# Shaping an antibody against a WYL domain

A tyrosine in a loop, right beside a glutamate, was the landmark of this site on a WYL domain-containing protein from Lahexavirus. The neighboring strands offered a mixture of arginines, glutamates and hydrophobic side chains.

Target sequence: MAYTVLDYTNYKGDRKKRAVIPLKVRFESNNEYHGASWILEAYDVNKRRVRSFDIKQIHNPEVLENIDFTK

Starting antibody Fv: VH: EVQLVESGGGLVQPGGSLRLSCAASGFTFSDYSMHWVRQAPGKGLEWVASILPKKGRTYYADSVKGRFTISADTSKNTAYLQMNSLRAEDTAVYYCARDGDPHYIDDNYLGYWGQGTLVTVSS VL: DIQMTQSPSSLSASVGDRVTITCRASQSVYYKLAWYQQKPGKAPKLLIYSADILQSGVPSRFSGSRSGTDFTLTISSLQPEDFATYYCQQYLDVPRTFGQGTKVEIK

Predicted starting complex, target first:
Amino acid sequence: MAYTVLDYTNYKGDRKKRAVIPLKVRFESNNEYHGASWILEAYDVNKRRVRSFDIKQIHNPEVLENIDFTK
Amino acid sequence: EVQLVESGGGLVQPGGSLRLSCAASGFTFSDYSMHWVRQAPGKGLEWVASILPKKGRTYYADSVKGRFTISADTSKNTAYLQMNSLRAEDTAVYYCARDGDPHYIDDNYLGYWGQGTLVTVSS
Amino acid sequence: DIQMTQSPSSLSASVGDRVTITCRASQSVYYKLAWYQQKPGKAPKLLIYSADILQSGVPSRFSGSRSGTDFTLTISSLQPEDFATYYCQQYLDVPRTFGQGTKVEIK
Repeated sequence: MAYTVLDYTNYKGDRKKRAVIPLKVRFESNNEYHGASWILEAYDVNKRRVRSFDIKQIHNPEVLENIDFTK
Repeated sequence: EVQLVESGGGLVQPGGSLRLSCAASGFTFSDYSMHWVRQAPGKGLEWVASILPKKGRTYYADSVKGRFTISADTSKNTAYLQMNSLRAEDTAVYYCARDGDPHYIDDNYLGYWGQGTLVTVSS
Repeated sequence: DIQMTQSPSSLSASVGDRVTITCRASQSVYYKLAWYQQKPGKAPKLLIYSADILQSGVPSRFSGSRSGTDFTLTISSLQPEDFATYYCQQYLDVPRTFGQGTKVEIK
């Protein structure tokens, strides 16, 4: 299983490495925490479910440059 | 323990004003979005407004835009709903609610609720 | 606005029955769907979030599922304390819309 490691700070300020399988990028306009922002949907390997990540909170966004979202 | 206590409800005439308060405890108040949700007698739930105190970002239902203002005072751990130009259809129990756990932005369901305060708008 | 269509509006069932309540979103809300229980005179209480995750302290007889824009709350064996009104809610976008509710009555 190939996964990507996100260096991510959540909205409580906890910065952690997250093993994920990136799936989709979508725009979300209306959220109290991020307002309008680009959102990464990814399978969180440790949580065993799809979760949403605010791309602005990813500290190593270069890891997304190699990901093919067309499949 | 998360606690939310609403107050300020009462009887008011159409066209009047009322301010509701939601006193919060048991969490870092400024970090969580706060919501007002109302329920007319015998009816379902209707989301009214939200605020994230840390950012001051607010949203409103179309039915209350221009008449209601949500605000927060972080020094008092309290959210407010200022209700102006009240109408009979605003009669409802008003609940305040807090988001669940925003470790992830997809955990923004309404995790904790207060007991509600009744607003009656009647001649 | 994202509309949530909930069915049935009411149902009667006996203790021990399997009860199923459905909720359909007018457009994709992904998995950002919650279920709440409300007893008369009380505030709503969160049961399920993210379509199928049980809130802490909620009995395991409650479960949720998703198929596209169709969501289901199931009570596997109805208990007397489950007499209540149940609401689904999408929390993807503003306004945060609720279904109209399903009143569960004990036969």

All structures and binding outcomes here were predicted by computer, and none was measured. Numbering runs sequentially along each chain, and binder residues are labeled heavy or light.

At the start, heavy Ser33, Leu52, Arg57 and Asp99 gathered around that landmark, target Tyr33 and Glu32. In CDR-H3, heavy Ile105 lay against target Tyr11, His34 and Phe53, while heavy Asp106 and Asp107 formed salt bridges with target Arg51.

## 1. Heavy D101A + heavy Y104R

Predicted engagement of the target by this variant waned sharply. Heavy Tyr104 had rested against target Arg51, and the arginine put a positive charge near target Lys47, Arg49 and Arg51. Repulsion was the likely cause, although heavy position 101, which made no lasting contact in either form, could have affected the loop's shape.

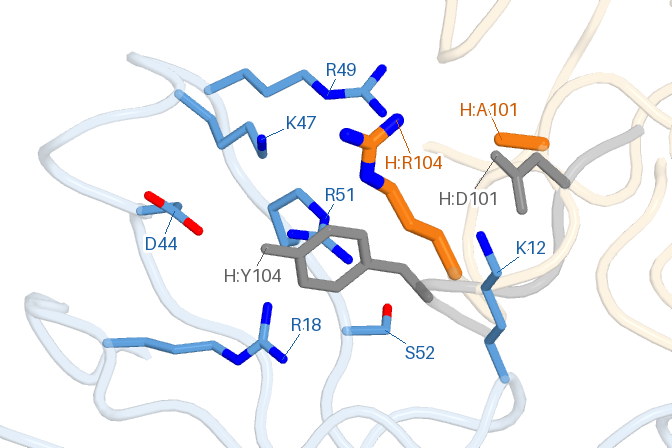
Heavy Y104R + heavy D101A, with old side chains in gray, new ones in orange, and target residues including Lys47, Arg49 and Arg51 in blue. Each close-up shows one of several predicted models, with close polar atoms joined by dashes; the description keeps to bonds found in a majority of the models.

## 2. Heavy L52I + light Y30S

With these replacements, the binder was expected to bind more loosely. Isoleucine at heavy 52 traded contact with target Tyr33 for Tyr11, and heavy Ser33 lost its backbone hydrogen bond to target Tyr33. At light 30, a ring lying against target Arg26 gave way to hydrogen bonds with Arg26 and Glu41. The new bonds apparently did not repay the losses.

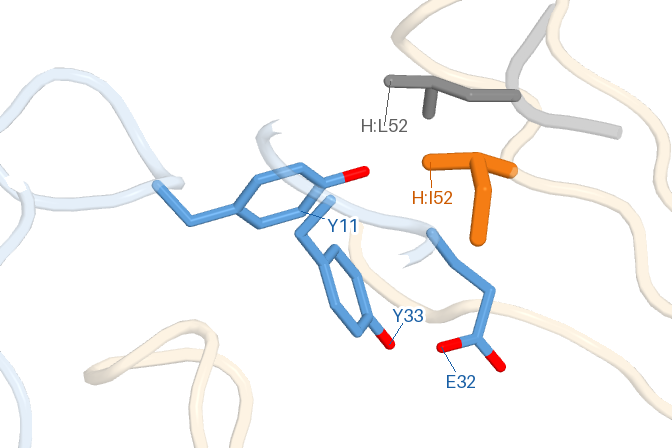
Heavy L52I beside target Tyr11, Glu32 and Tyr33.

## 3. Heavy Y104H

Modeling suggested that the binder retained about the same affinity. Histidine lay against target Arg51 as tyrosine had and added a hydrogen bond to it, so another ring seemed acceptable here. With no clear gain, the starting design stayed in place.

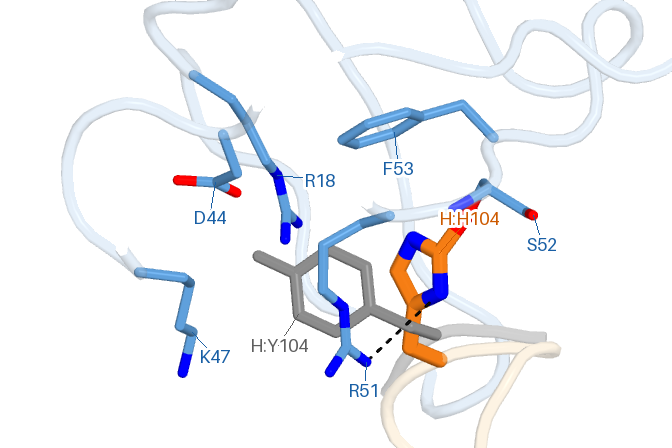
Heavy Y104H near target Arg18, Arg51 and Phe53.

## 4. Heavy L52V + heavy K54A + heavy D106N + light K32R

Computed engagement fell steeply, and the binder could not be placed reliably on the target. Asparagine removed the charge that heavy Asp106 had paired with target Arg51, and valine shortened a side chain touching target Glu32 and Tyr33. Either might have mattered, but the four replacements could not be separated.

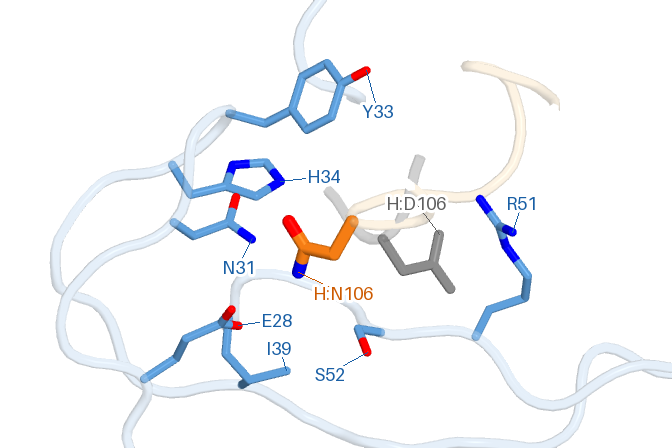
Heavy D106N with target residues including Arg51 and Ser52.

## 5. Heavy D101E + light Y31H

Once these replacements were made, the binder was predicted to hold the target more loosely. Heavy 101 still made no stable contact, and light His31 touched target Val50 as tyrosine had. Heavy Ile105 lost contact with target Asp54, but otherwise the contacts explained little.

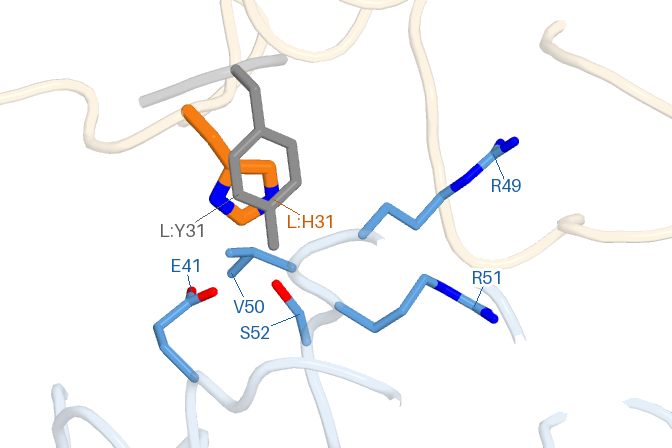
Light Y31H near target Glu41, Arg49 and Val50.

## 6. Heavy Y32Q + light K32R

Modeling suggested a gain in affinity, and this variant became the best design so far. Light Arg32 kept the lysine's salt bridge with target Glu28 and added a hydrogen bond to Ser52, despite approaching the positive Arg26. Arginine's broad charged group can serve several partners at once, which may have helped.

The heavy replacement gave up a hydrogen bond to target Lys12, which instead formed a salt bridge with heavy Asp31. Neither replacement could be credited alone.

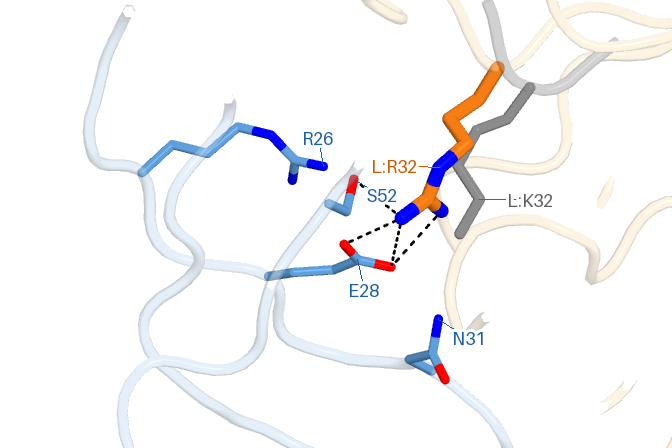
Light K32R among target Arg26, Glu28, Asn31 and Ser52.

## 7. Heavy D106T + light R32P

Predicted engagement weakened greatly, leaving no dependable model of the complex. The replacements removed the charges that had paired heavy Asp106 with target Arg51 and light Arg32 with target Glu28. Losing both probably hurt, and proline may also have distorted CDR-L1.

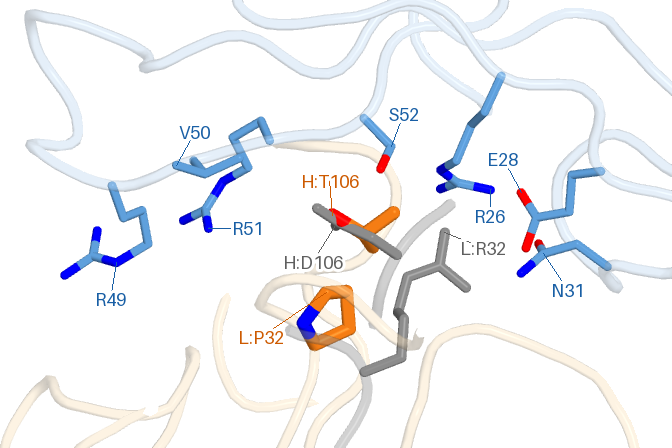
Heavy D106T + light R32P with target Glu28, Arg51 and Ser52.

## 8. Heavy H103N + light S50D

With this pair, the binder was expected to bind far more loosely. Heavy 103 went from resting on target Lys12 to grazing it, and light 50 lost its hydrogen bond to target Arg49. Heavy Ile105 also lost contact with target Asn31, His34 and Ser52. The new aspartate formed no salt bridge, a reminder that a nearby arginine does not guarantee one.

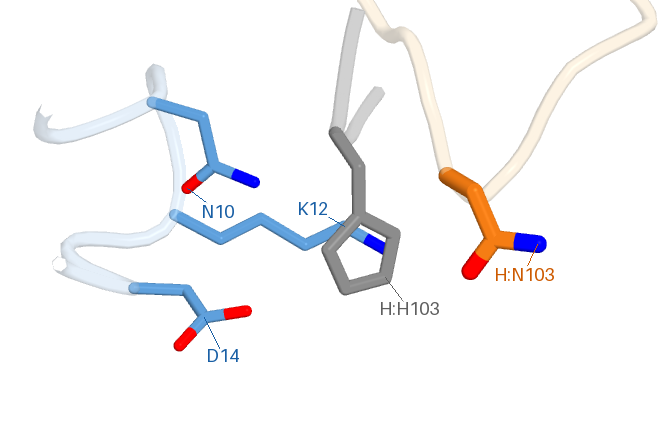
Heavy H103N beside target Asn10, Lys12 and Asp14.

## 9. Light Y30W

Modeling indicated that the binder gained affinity, and the replacement was carried forward. Tyrosine had lain against target Lys24 and Arg26. Tryptophan covered target Leu23, Lys24, Glu41 and Val50 and made a hydrogen bond to Glu41. A larger ring with its own NH donor plausibly suited this hydrophobic patch with an acidic edge.

Elsewhere, heavy Asp106 and Asp107 lost their salt bridges to target Arg51, and the former paired with target Arg49.

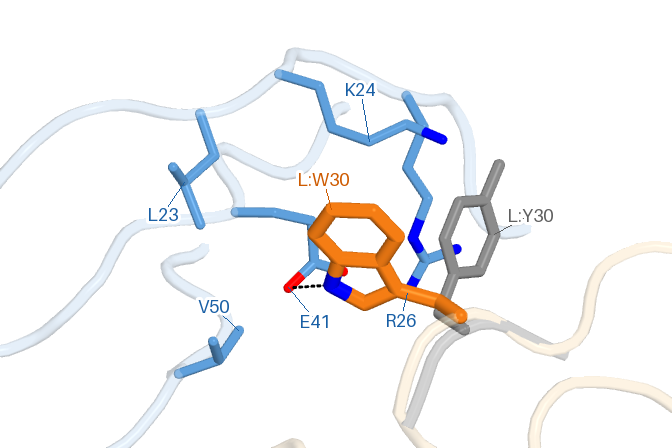
Light Y30W against target Leu23, Lys24, Glu41 and Val50.

## 10. Heavy K54Y

Computed engagement by this variant dropped sharply. Lysine had only brushed target Tyr11, and tyrosine found no steady partner. Nearby, heavy Arg57 lost packing against target Glu32 and Gly35, as did heavy Tyr59 against target Asn31, although the salt bridges to target Arg51 returned. The replaced residue's own contacts did not explain the loss, which may have come from disturbing CDR-H2.

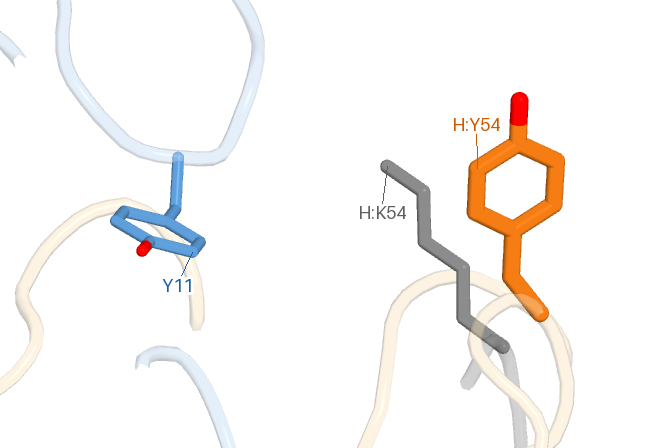
Heavy K54Y with target Tyr11.

## 11. Heavy Q32Y + heavy P102G + heavy I105P + light S50M

Once these replacements were made, the binder was predicted to bind more tightly, giving a new best design so far. Heavy Pro105 kept most of isoleucine's contacts, including the backbone hydrogen bond to target Asn31, and exchanged target Tyr33 for Tyr11 and Ile39. Light Met50 settled against target Val50, which serine had only skimmed.

Heavy Gly102 gave up proline's packing on target Tyr11 and Tyr33, and the restored heavy Tyr32 made only glancing contacts. Moving the proline along CDR-H3 may have improved the loop's fit, but no replacement was tested alone.

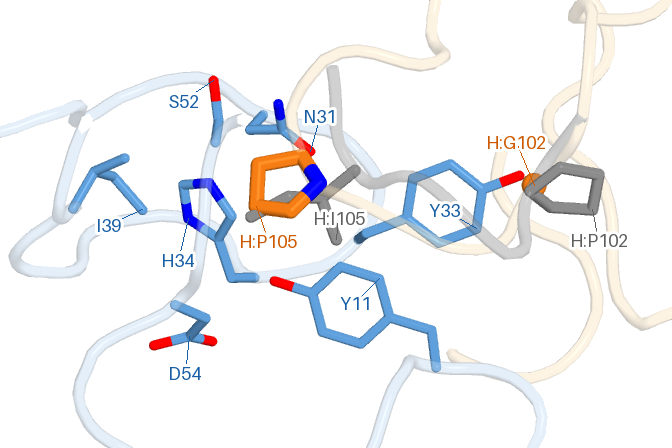
Heavy I105P + heavy P102G near target Tyr11, Tyr33, His34 and Ile39.

## 12. Heavy Y104S

Modeling suggested that the binder lost affinity. By now heavy Tyr104 lay against target Tyr8, Asn10, Arg51 and Phe53 and made a hydrogen bond to Arg18. Serine offered only a hydrogen bond to target Arg51. Since histidine had been tolerated earlier, the missing ring was the likely cost.

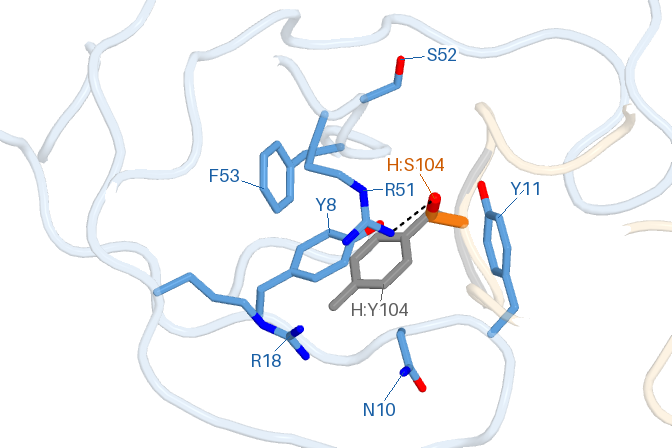
Heavy Y104S among target Tyr8, Asn10, Arg18, Arg51 and Phe53.

## 13. Heavy R57I + light R32P

Predicted engagement waned severely, and no trustworthy binding arrangement emerged. Heavy Arg57 had made hydrogen bonds to the backbone of target Glu32 and Tyr33, while light Arg32 had bridged target Glu28 and Glu41. Neither new side chain could supply such bonds. Both variants with light Pro32 had now fared badly, though each carried another replacement.

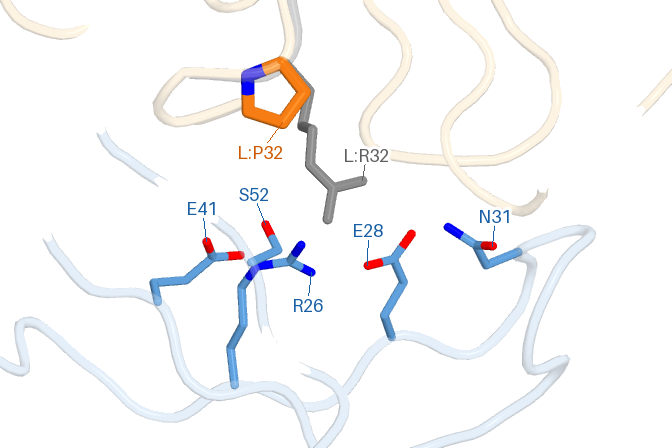
Light R32P, laid onto the earlier design's pose, near target Glu28, Glu41 and Ser52.

## 14. Heavy D31E + heavy D99A + heavy N108H + light R32E

With these replacements, the binder was expected to bind much more loosely. Heavy positions 31 and 99 both lost hydrogen bonds to target Tyr33. Light Glu32 paired with target Arg26, but gave up the salt bridges to Glu28 and Glu41 and faced the latter's negative charge. Heavy His108 touched more of the target loop than asparagine had, apparently without making up the difference.

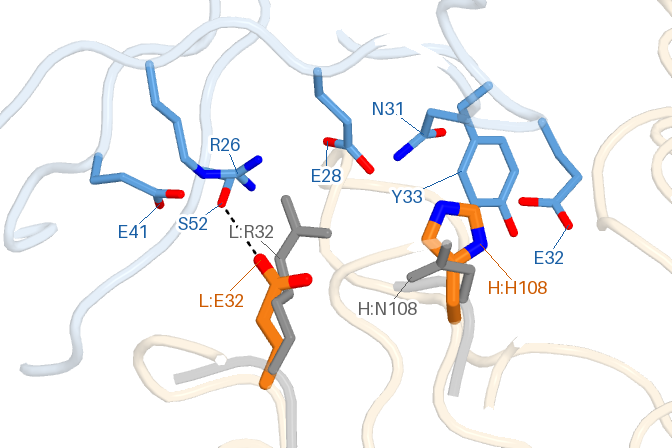
Light R32E + heavy N108H with target Arg26, Glu28, Glu32, Tyr33 and Glu41.

## 15. Heavy Y32Q + heavy D99N + light R32K + light L92F

Modeling pointed to a large loss of affinity. Heavy Asn99 lost aspartate's hydrogen bond to target Tyr33, and heavy Gln32 lost tyrosine's faint contacts. Light Lys32 paired with target Glu41 but no longer with Glu28. These losses probably outweighed the closer contact that light Phe92 made with target Arg26.

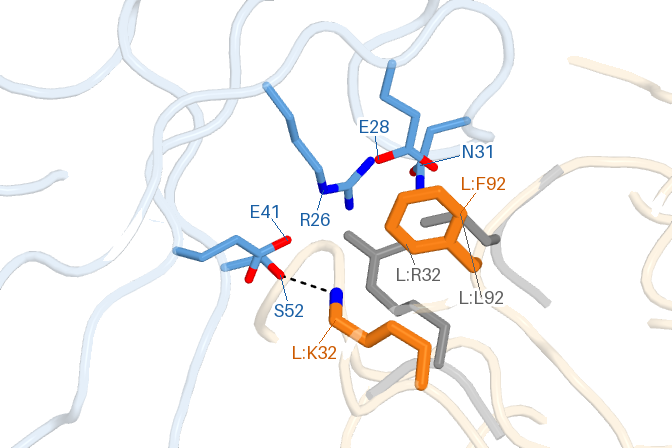
Light R32K + light L92F near target Arg26, Glu28 and Glu41.

## What the target asked of a binder

The best design overall came from trial 11. It had a confidently modeled interface and was predicted to bind far better than the start. It carried heavy P102G + heavy I105P + light Y30W + light K32R + light S50M, with heavy 32 back at its original tyrosine.

Final design: VH: EVQLVESGGGLVQPGGSLRLSCAASGFTFSDYSMHWVRQAPGKGLEWVASILPKKGRTYYADSVKGRFTISADTSKNTAYLQMNSLRAEDTAVYYCARDGDGHYPDDNYLGYWGQGTLVTVSS VL: DIQMTQSPSSLSASVGDRVTITCRASQSVWYRLAWYQQKPGKAPKLLIYMADILQSGVPSRFSGSRSGTDFTLTISSLQPEDFATYYCQQYLDVPRTFGQGTKVEIK

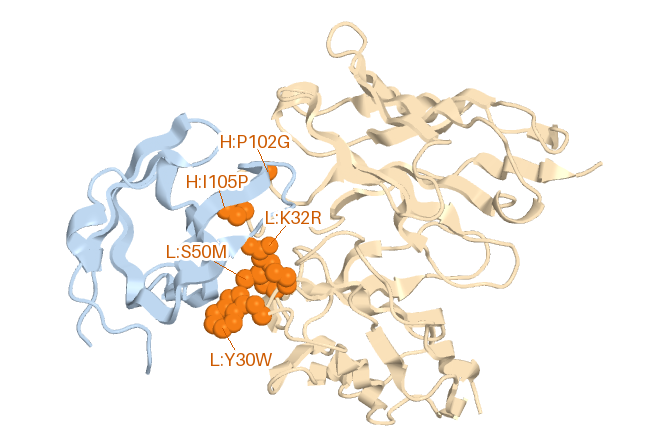
The whole final complex, with the target in pale blue, the binder in pale orange, and side chains that differ from the start as orange spheres.

On the light chain, the predictions favored tryptophan at 30, the only gain traced to a single replacement. They also favored designs with arginine at light 32, spanning target Glu28 and Glu41, and methionine at light 50, against target Val50.

In CDR-H3, they favored a ring at heavy 104, a compact nonpolar residue such as proline at 105 alongside glycine at 102, and aspartates at 106 and 107 facing the target's arginines. Around target Glu32 and Tyr33, the better designs kept heavy Leu52 for packing and heavy Arg57 and Asp99 for hydrogen bonds, along with heavy Lys54 nearby.

The predictions disfavored serine at heavy 104 and tyrosine at heavy 54. Less certainly, because other replacements came with them, they argued against arginine at heavy 104, loss of the acid at heavy 99 or 106, and proline or glutamate at light 32.